Designing a nanobody against a MarR family regulator

The target is the MarR family EPS-associated transcriptional regulator from Ahniella affigens: MPSSRPQSNRSNGHMARRAPKGGSVPRRQSGNLTSPAEQLRDAELQVLRLIEQEPALRQRDIAERLQLSLGKANYCIRALIELGWLAVQPIRNAANKLSYRYLLTAAGRNQRARAASVFLERKRREFQTLSAEIAELEHELARLTKEHP

The starting nanobody, numbered sequentially along its chain, is: QVQLQESGGGLVMTGGSLRLSCAVSGRSLDEFAVAWFRQAPGKEREFVSGMIAFTGITYSADSVKDRFTISRDKTKNTVYLQMNSLKPEDTAVYYCAAISWVSGDFDPNANDYDYWGQGTQVTVSS

Folding the sequences together gives this model.
Amino acid sequence: MPSSRPQSNRSNGHMARRAPKGGSVPRRQSGNLTSPAEQLRDAELQVLRLIEQEPALRQRDIAERLQLSLGKANYCIRALIELGWLAVQPIRNAANKLSYRYLLTAAGRNQRARAASVFLERKRREFQTLSAEIAELEHELARLTKEHP
Amino acid sequence: QVQLQESGGGLVMTGGSLRLSCAVSGRSLDEFAVAWFRQAPGKEREFVSGMIAFTGITYSADSVKDRFTISRDKTKNTVYLQMNSLKPEDTAVYYCAAISWVSGDFDPNANDYDYWGQGTQVTVSS
């Protein structure tokens, strides 16, 4: 269901539209109630959180902290910039060196609580699934122990 | 397999204009900072102008910032250098170069760029 999201006029979603399949980007479910934050992957949410806490980190530092490849960190940062939640601030050094930092935009700050809520809810679902699996195994063991004393 | 191909050089009179193109193949332009360098006979290669292609943020040497403008077309995976008000001292071979901007800080000097084009000659006559 391509490019049906209005948040990004660049849609790569639109422009971002991922032409085919596959590669385009986030997987999807019923999109009617999905916000942009709900479509982000865990890595993108963790990158956003880390940049808010430590805005001076470079992409290499972000990749190391989150145990991502440099390319994956770059992709996550570009995705957040494309959403309009991060901006790049160039910083000039002596000798014409170019440095840069990542800054949350007003839009990024406004979406930060929603992004944190999405991440928390994903973790709660994972916990519930694991809890159910553990309970099922405990029940199975109890049954086997009763049958084979 | 990243390759850079410059074009657009040539002979032009003082005061004239040229537009150089740097076509990038093999990977998306969005992964790179792309810069133009030039080397005049008997001189060291020097930085001219560059940009972080994804964001559109540009930077230029002071000597050309009023006359040269860098831009890009993402659909053609190409970076351009519009050179106006050309002077004889702009005569040089112009190279484009690319470096992944994931690396953080980079030096515009030649040793920091990973990929280089073959160069295109610009000659400005009196």
């Amino acid at each position: 269901m391509p490019s049906s999201r209005p948040q990004s006029n660049r849609s790569n979603g639109h422009m971002a539209r991922r032409a085919p399949k596959g590669g385009s980007v986030p997987r999807r479910q019923s999109g009617n109630l999905t916000s942009p934050a709900e479509q982000l992957r865990d890595a993108e949410l963790q990158v956003l959180r880390l940049i808010e806490q430590e805005p001076a980190l470079r992409q290499r530092d972000i990749a190391e902290r989150l145990q991502l490849s440099l390319g994956k960190a770059n992709y996550c940062i570009r995705a957040l910039i494309e959403l309009g939640w991060l901006a790049v601030q160039p910083i000039r050094n002596a000798a014409n060196k170019l440095s840069y930092r990542y800054l949350l935009t007003a839009a990024g700050r406004n979406q930060r609580a929603r992004a944190a809520s999405v991440f928390l809810e994903r973790k709660r679902r994972e916990f519930q699934t694991l809890s159910a699996e553990i309970a099922e195994l405990e029940h199975e063991l109890a049954r086997l122990t009763k049958e084979h004393p | 397999q990243v390759q850079l191909q410059e074009s657009g050089g040539g002979l032009v009179m003082t005061g004239g204009s040229l537009r150089l193109s740097c076509a990038v193949s093999g990977r998306s332009l969005d992964e790179f900072a792309v810069a133009w360098f030039r080397q005049a006979p008997g001189k060291e290669r020097e930085f001219v102008s560059g940009m972080i292609a994804f964001t559109g943020i540009t930077y230029s040497a002071d000597s050309v910032k009023d006359r040269f403008t860098i831009s890009r077309d993402k659909t053609k995976n190409t970076v351009y250098l519009q050179m106006n008000s050309l002077k004889p001292e702009d005569t040089a071979v112009y190279y484009c170069a690319a470096i992944s901007w994931v690396s953080g800080d980079f030096d515009p000097n030649a040793n920091d760029y990973d990929y280089w084009g073959q160069g295109t000659q610009v000659t400005v006559s009196s």

All structures here are computer models, and all binding effects are predicted from them rather than measured.

The first design changes the binder's F to L at position 54, in CDR2. Does it gain or lose affinity for the target?

Result: It is predicted to lose affinity. Leucine keeps the position hydrophobic but gives up the aromatic ring. Neither version docks reliably, so contacts cannot explain the loss. The starting nanobody remains the best design so far.

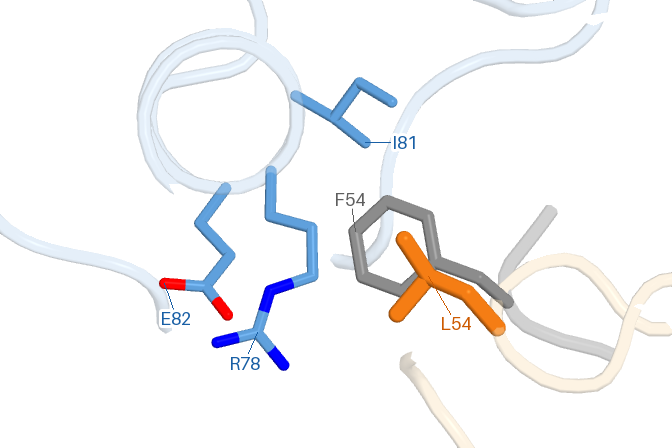
F to L at position 54, with the old side chain in gray, the new one in orange and target R78, I81 and E82 in blue. Dashes in these pictures mark polar contacts in a single prediction; the description keeps to bonds found in a majority of the models.

Would two CDR3 mutations, D to E at position 105 and D to Y at position 107, tighten or loosen the grip?

Result: Likely neither, by prediction. One acid grows longer and the other becomes aromatic, but the binding position stays uncertain. The pair is dropped.

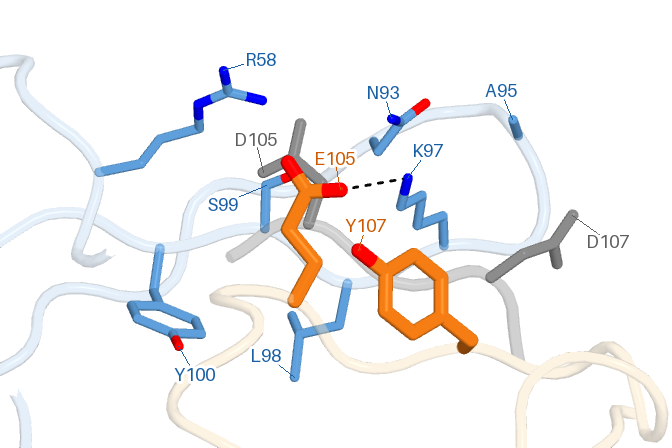
D to E at position 105 and D to Y at position 107, with target residues including R58, K97 and S99.

Take F to M at position 54 with S to T at position 103, in CDR3. Is this design affinity-enhancing, affinity-reducing or neutral?

Result: Affinity-reducing, in the model. A flexible chain replaces the ring and the serine gains a methyl group. With no dependable pose, the cause is unclear. Neither is kept.

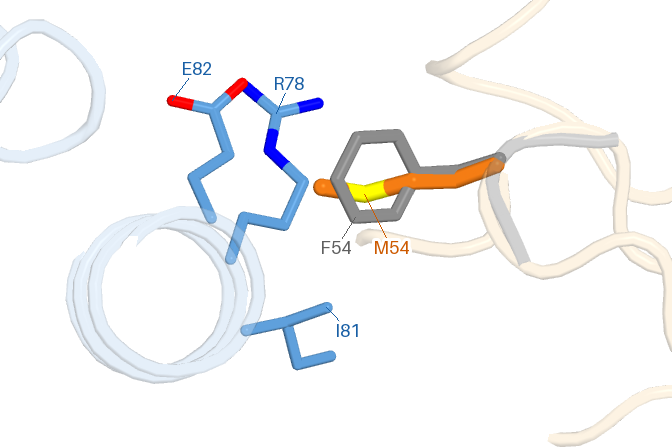
F to M at position 54, with target R78, I81 and E82.

What is the net effect of F to H at position 54 and I to G at position 57, both in CDR2, plus G to N at position 104 in CDR3?

Result: A predicted net loss in binding. CDR2 gives up hydrophobic surface and CDR3 loses a flexible glycine, but the complex is too uncertain to say which matters. All three are discarded.

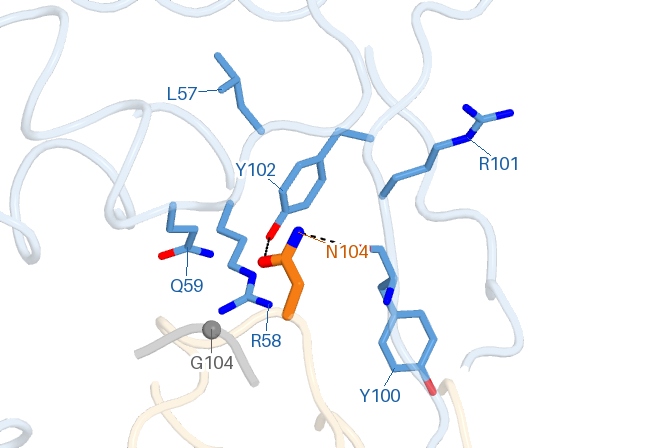
G to N at position 104, with target residues including R58, Q59 and Y100.

Do S to A at position 103 and G to S at position 104 make the association less stable?

Result: No, its computed stability is about the same. These small CDR3 changes leave the docking unresolved and are not carried forward.

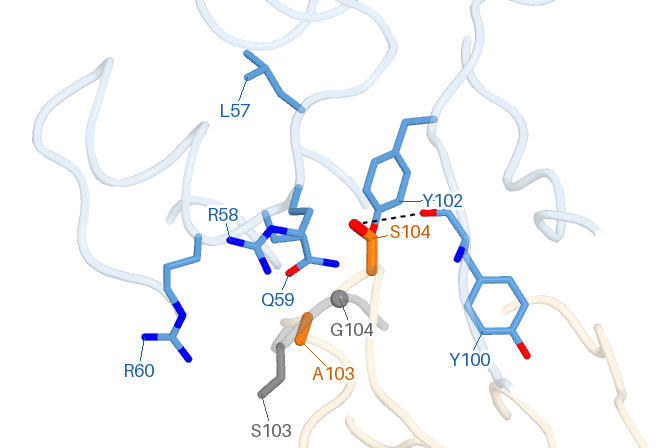
S to A at position 103 and G to S at position 104, with target residues including R58, Q59 and R60.

Would F to L at position 106, in CDR3, make the binder worse or better?

Result: Neither, the model suggests. The phenylalanine had no reliable placement, whereas the leucine rests against target L98 and makes a backbone-to-backbone hydrogen bond with it. These contacts bring no clear advantage, so the starting sequence stays.

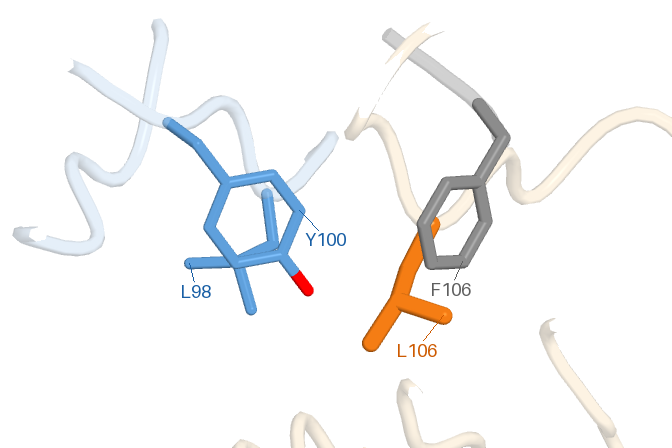
F to L at position 106, with target L98 and Y100.

Does the binder gain or lose affinity with F to E at position 54?

Result: It is expected to lose affinity, again without a trustworthy pose. Leucine and glutamate, one greasy and one charged, have now each fared worse as lone mutations, which suggests that the ring is useful. The phenylalanine stays.

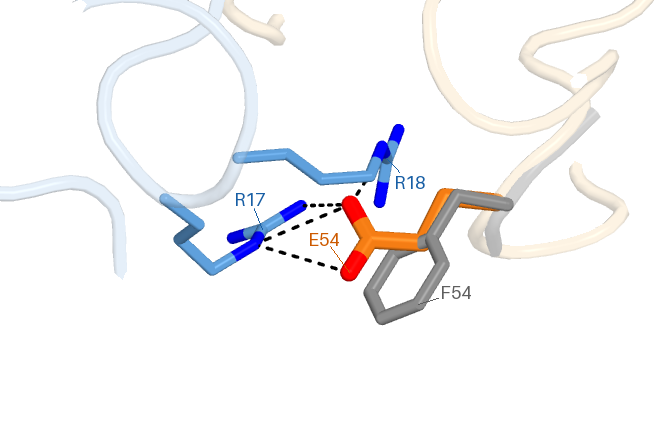
F to E at position 54, with target R17 and R18.

Would F to N at position 106 tighten or loosen the grip?

Result: Tighten it, by a large predicted margin. The nanobody now settles into a defined pose. Its N106 lies against target R58, Y100 and Y102, and pairs backbone to backbone with Y100, a strand residue. A small polar side chain may fit beside the arginine and tyrosines more easily than phenylalanine or leucine, letting the backbones meet. This becomes the best design so far.

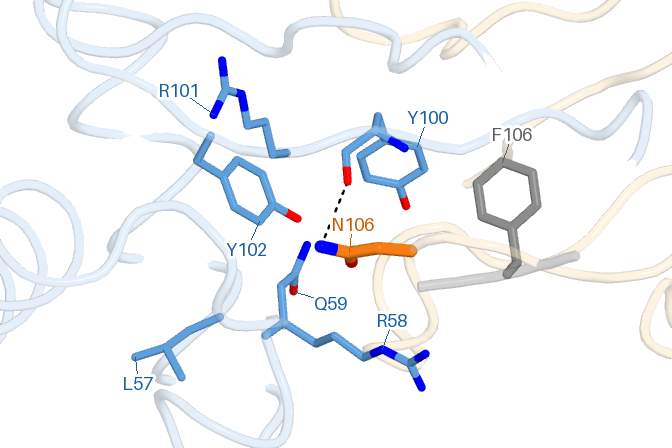
F to N at position 106, with target residues including R58, Y100 and Y102.

Now combine D to E at position 30 in CDR1, I to V at position 52 in CDR2, and N to Y at position 106. Is that affinity-enhancing, affinity-reducing or neutral?

Result: Strongly affinity-reducing, as modelled. Previously the binder's D30 backbone bonded to target R78, while its I52 and N106 both touched target Y100. Now no pose is reliable. Restoring a bulky ring at position 106 is a plausible cause, though the other mutations may contribute. None is kept.

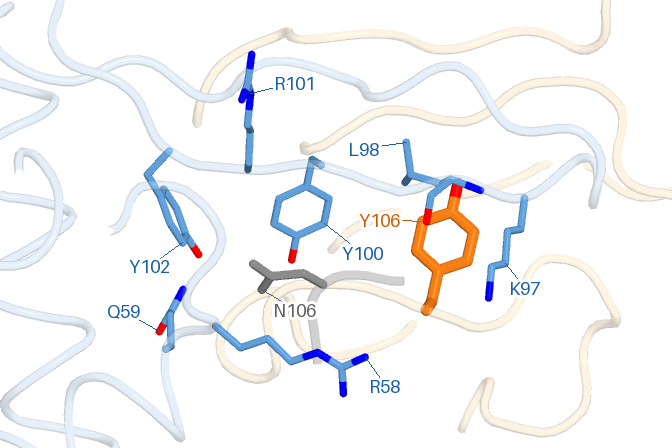
N to Y at position 106, with target residues including R58, Y100 and Y102.

What is the net effect of E to D at position 31, in CDR1, with V to A at position 102, in CDR3?

Result: A large net gain in predicted binding. The binder's E31 only grazed target R78, but the shorter aspartate forms a salt bridge with it. Its V102 touched target N74, and the smaller alanine touches both L70 and N74.

The pose also shifts. Binder W101 gains contact with target I77 and a hydrogen bond to target Y102, and the binder's S103 backbone bonds to target R60. Shorter side chains may let the loops sit closer to the helices, although the credit cannot be divided. Both mutations join the best design so far.

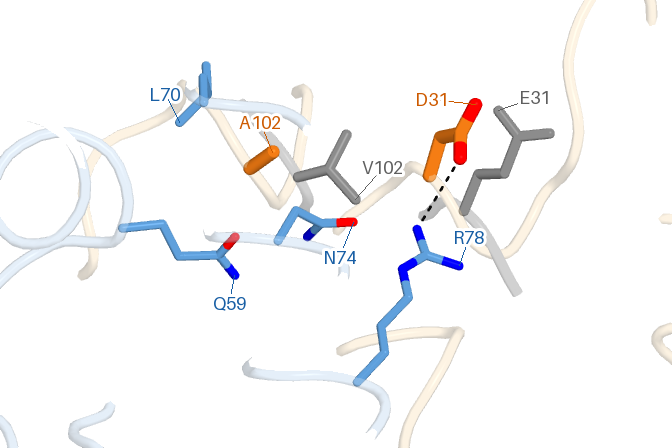
E to D at position 31 and V to A at position 102, with target Q59, L70, N74 and R78.

Does F to W at position 54 make the association less stable?

Result: Yes, it is computed to be less stable. The phenylalanine lay against R78, I81 and E82 on a target helix, and tryptophan keeps only the first two. The binder shifts, gaining hydrogen bonds to target Q59 and S99. However, its D30 and D31 lose their bonds to R78, and its Y59 leaves target L98. The double ring may be too large to fit without displacing CDR1, and it is not kept.

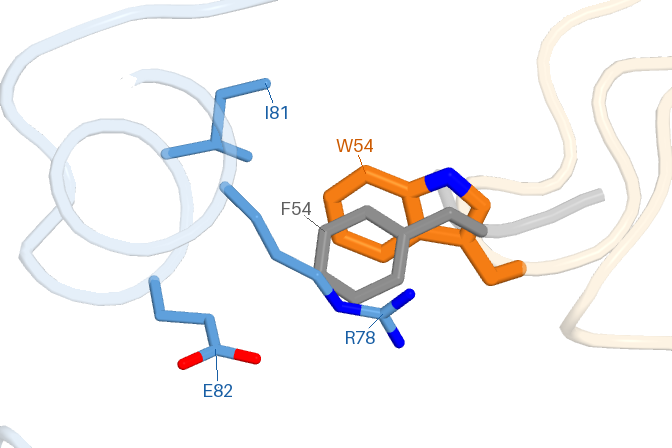
F to W at position 54, with target R78, I81 and E82.

Would W to M at position 101 and N to D at position 106, both in CDR3, make the binder worse or better?

Result: Worse, by prediction. The tryptophan touched target I77, R78, I81 and Y100 and bonded to Y102. Methionine retains only Y100 among these, adding backbone hydrogen bonds to Q59 and N74. The aspartate still pairs with target Y100 and gains a salt bridge to R58, but lacks asparagine's bonds to the A56 and L57 backbone. Binder S103 also loses target R60 as the pose moves. The new salt bridge apparently cannot repay these losses, and the pair is dropped.

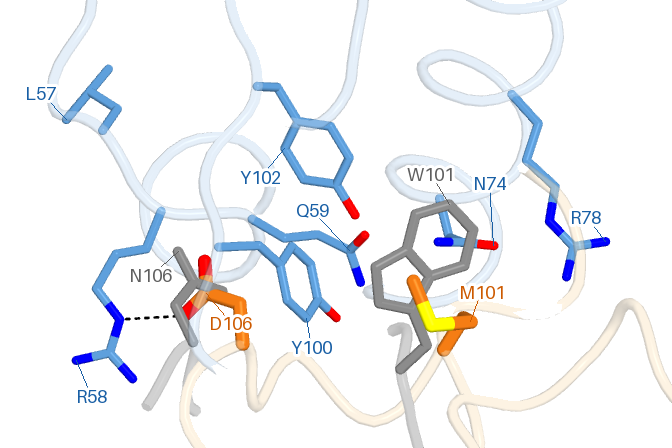
W to M at position 101 and N to D at position 106, with target residues including R58, R78 and Y100.

Does F to Y at position 54 gain or lose affinity?

Result: Neither; predicted affinity is about unchanged. In a shifted pose, tyrosine still lies against target R78 but trades packing with I81 and E82 for a hydrogen bond to E82. The exchange seems even, and the position appears to suit a single six-membered ring. Phenylalanine is retained.

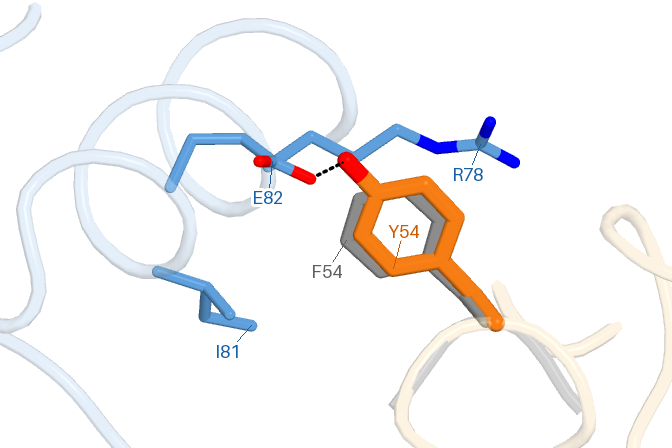
F to Y at position 54, with target R78, I81 and E82.

Would D to S at position 30, I to V at position 57 and P to I at position 108, in CDR3, tighten or loosen the grip?

Result: Likely neither, in the model. Serine preserves the backbone bond to target R78, and valine still touches V88 and P90. Where proline only brushed target K97 and L98, isoleucine packs against L98 and bonds to its backbone.

The binder moves, adding hydrogen bonds to target R92 and S99. Meanwhile its framework residues F47 and A61 lose target L98 and N96 respectively, and its W101 loses I81. Gains and losses seem to cancel, so the best design so far stands.

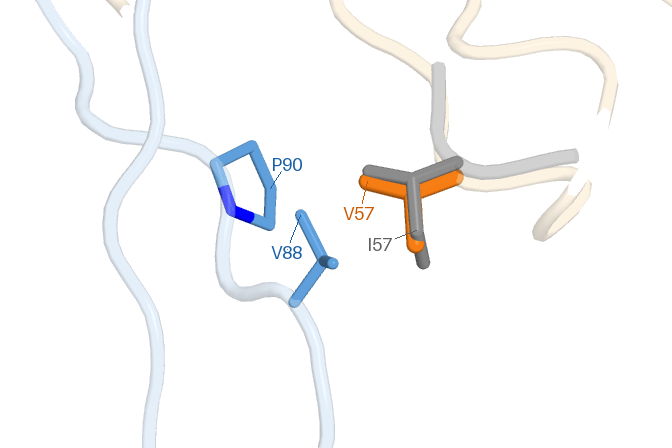
I to V at position 57, with target V88 and P90.

Consider D to S at position 30 and V to M at position 34, both in CDR1, with Y to F at position 59, in CDR2. Is this design affinity-enhancing, affinity-reducing or neutral?

Result: Affinity-enhancing, according to the prediction. Position 30 keeps its backbone bond to target R78, and position 34 still only skims L98. The binder's Y59 touched target R92, K97 and L98 and bonded to the N93 backbone. Without the hydroxyl, F59 lies against P90, L98, S99 and Y100.

In the shifted pose, binder A33 and P108 also pack against target L98, and binder D107 bonds to S99. Closer hydrophobic packing around L98 may explain the gain, though no mutation was tried alone. All three are kept.

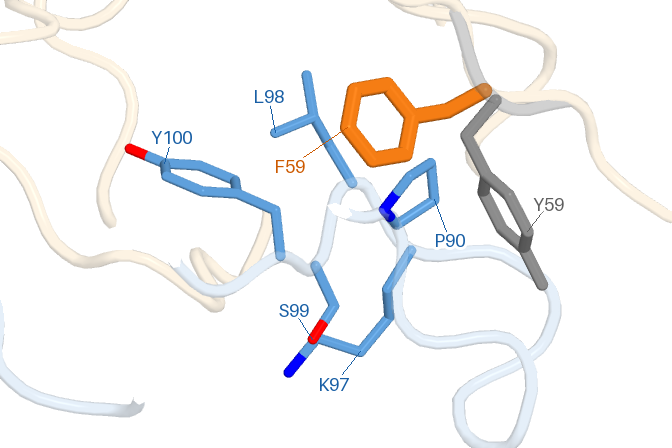
Y to F at position 59, with target P90, K97, L98, S99 and Y100.

That design is the best overall, predicted to bind far better than the start and with a confidently modelled interface: QVQLQESGGGLVMTGGSLRLSCAVSGRSLSDFAMAWFRQAPGKEREFVSGMIAFTGITFSADSVKDRFTISRDKTKNTVYLQMNSLKPEDTAVYYCAAISWASGDNDPNANDYDYWGQGTQVTVSS

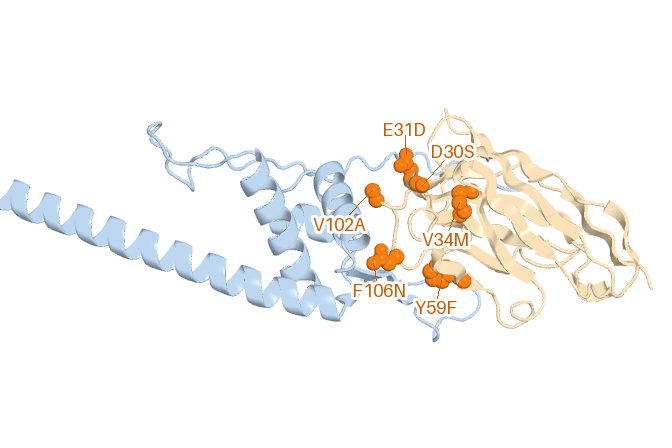
The final complex, with the target in pale blue, the binder in pale orange and side chains that differ from the start as orange spheres.

For this target, the predictions favor a small, neutral, polar residue at binder position 106, where asparagine pairs with the backbone of target Y100. Nearby, binder D105 forms salt bridges with target R58 and R60, and D107 with K97. Along the target's helices, the favored combination is a short acid at position 31 for R78, tryptophan at 101 against I77 and I81, a small alanine at 102, and phenylalanine or tyrosine at 54.

The target's stretch from V88 to Y100 is met largely by hydrophobic side chains: binder A33, F47, I52, I57, F59 and P108. Position 30 bonds through its backbone and accepts either aspartate or serine.

The predictions argue against tryptophan or non-aromatic residues at position 54, bulky rings at 106, and the pairing of methionine at 101 with aspartate at 106. They also caution against chasing a new hydrogen bond or salt bridge when the binder must give up existing contacts to make it.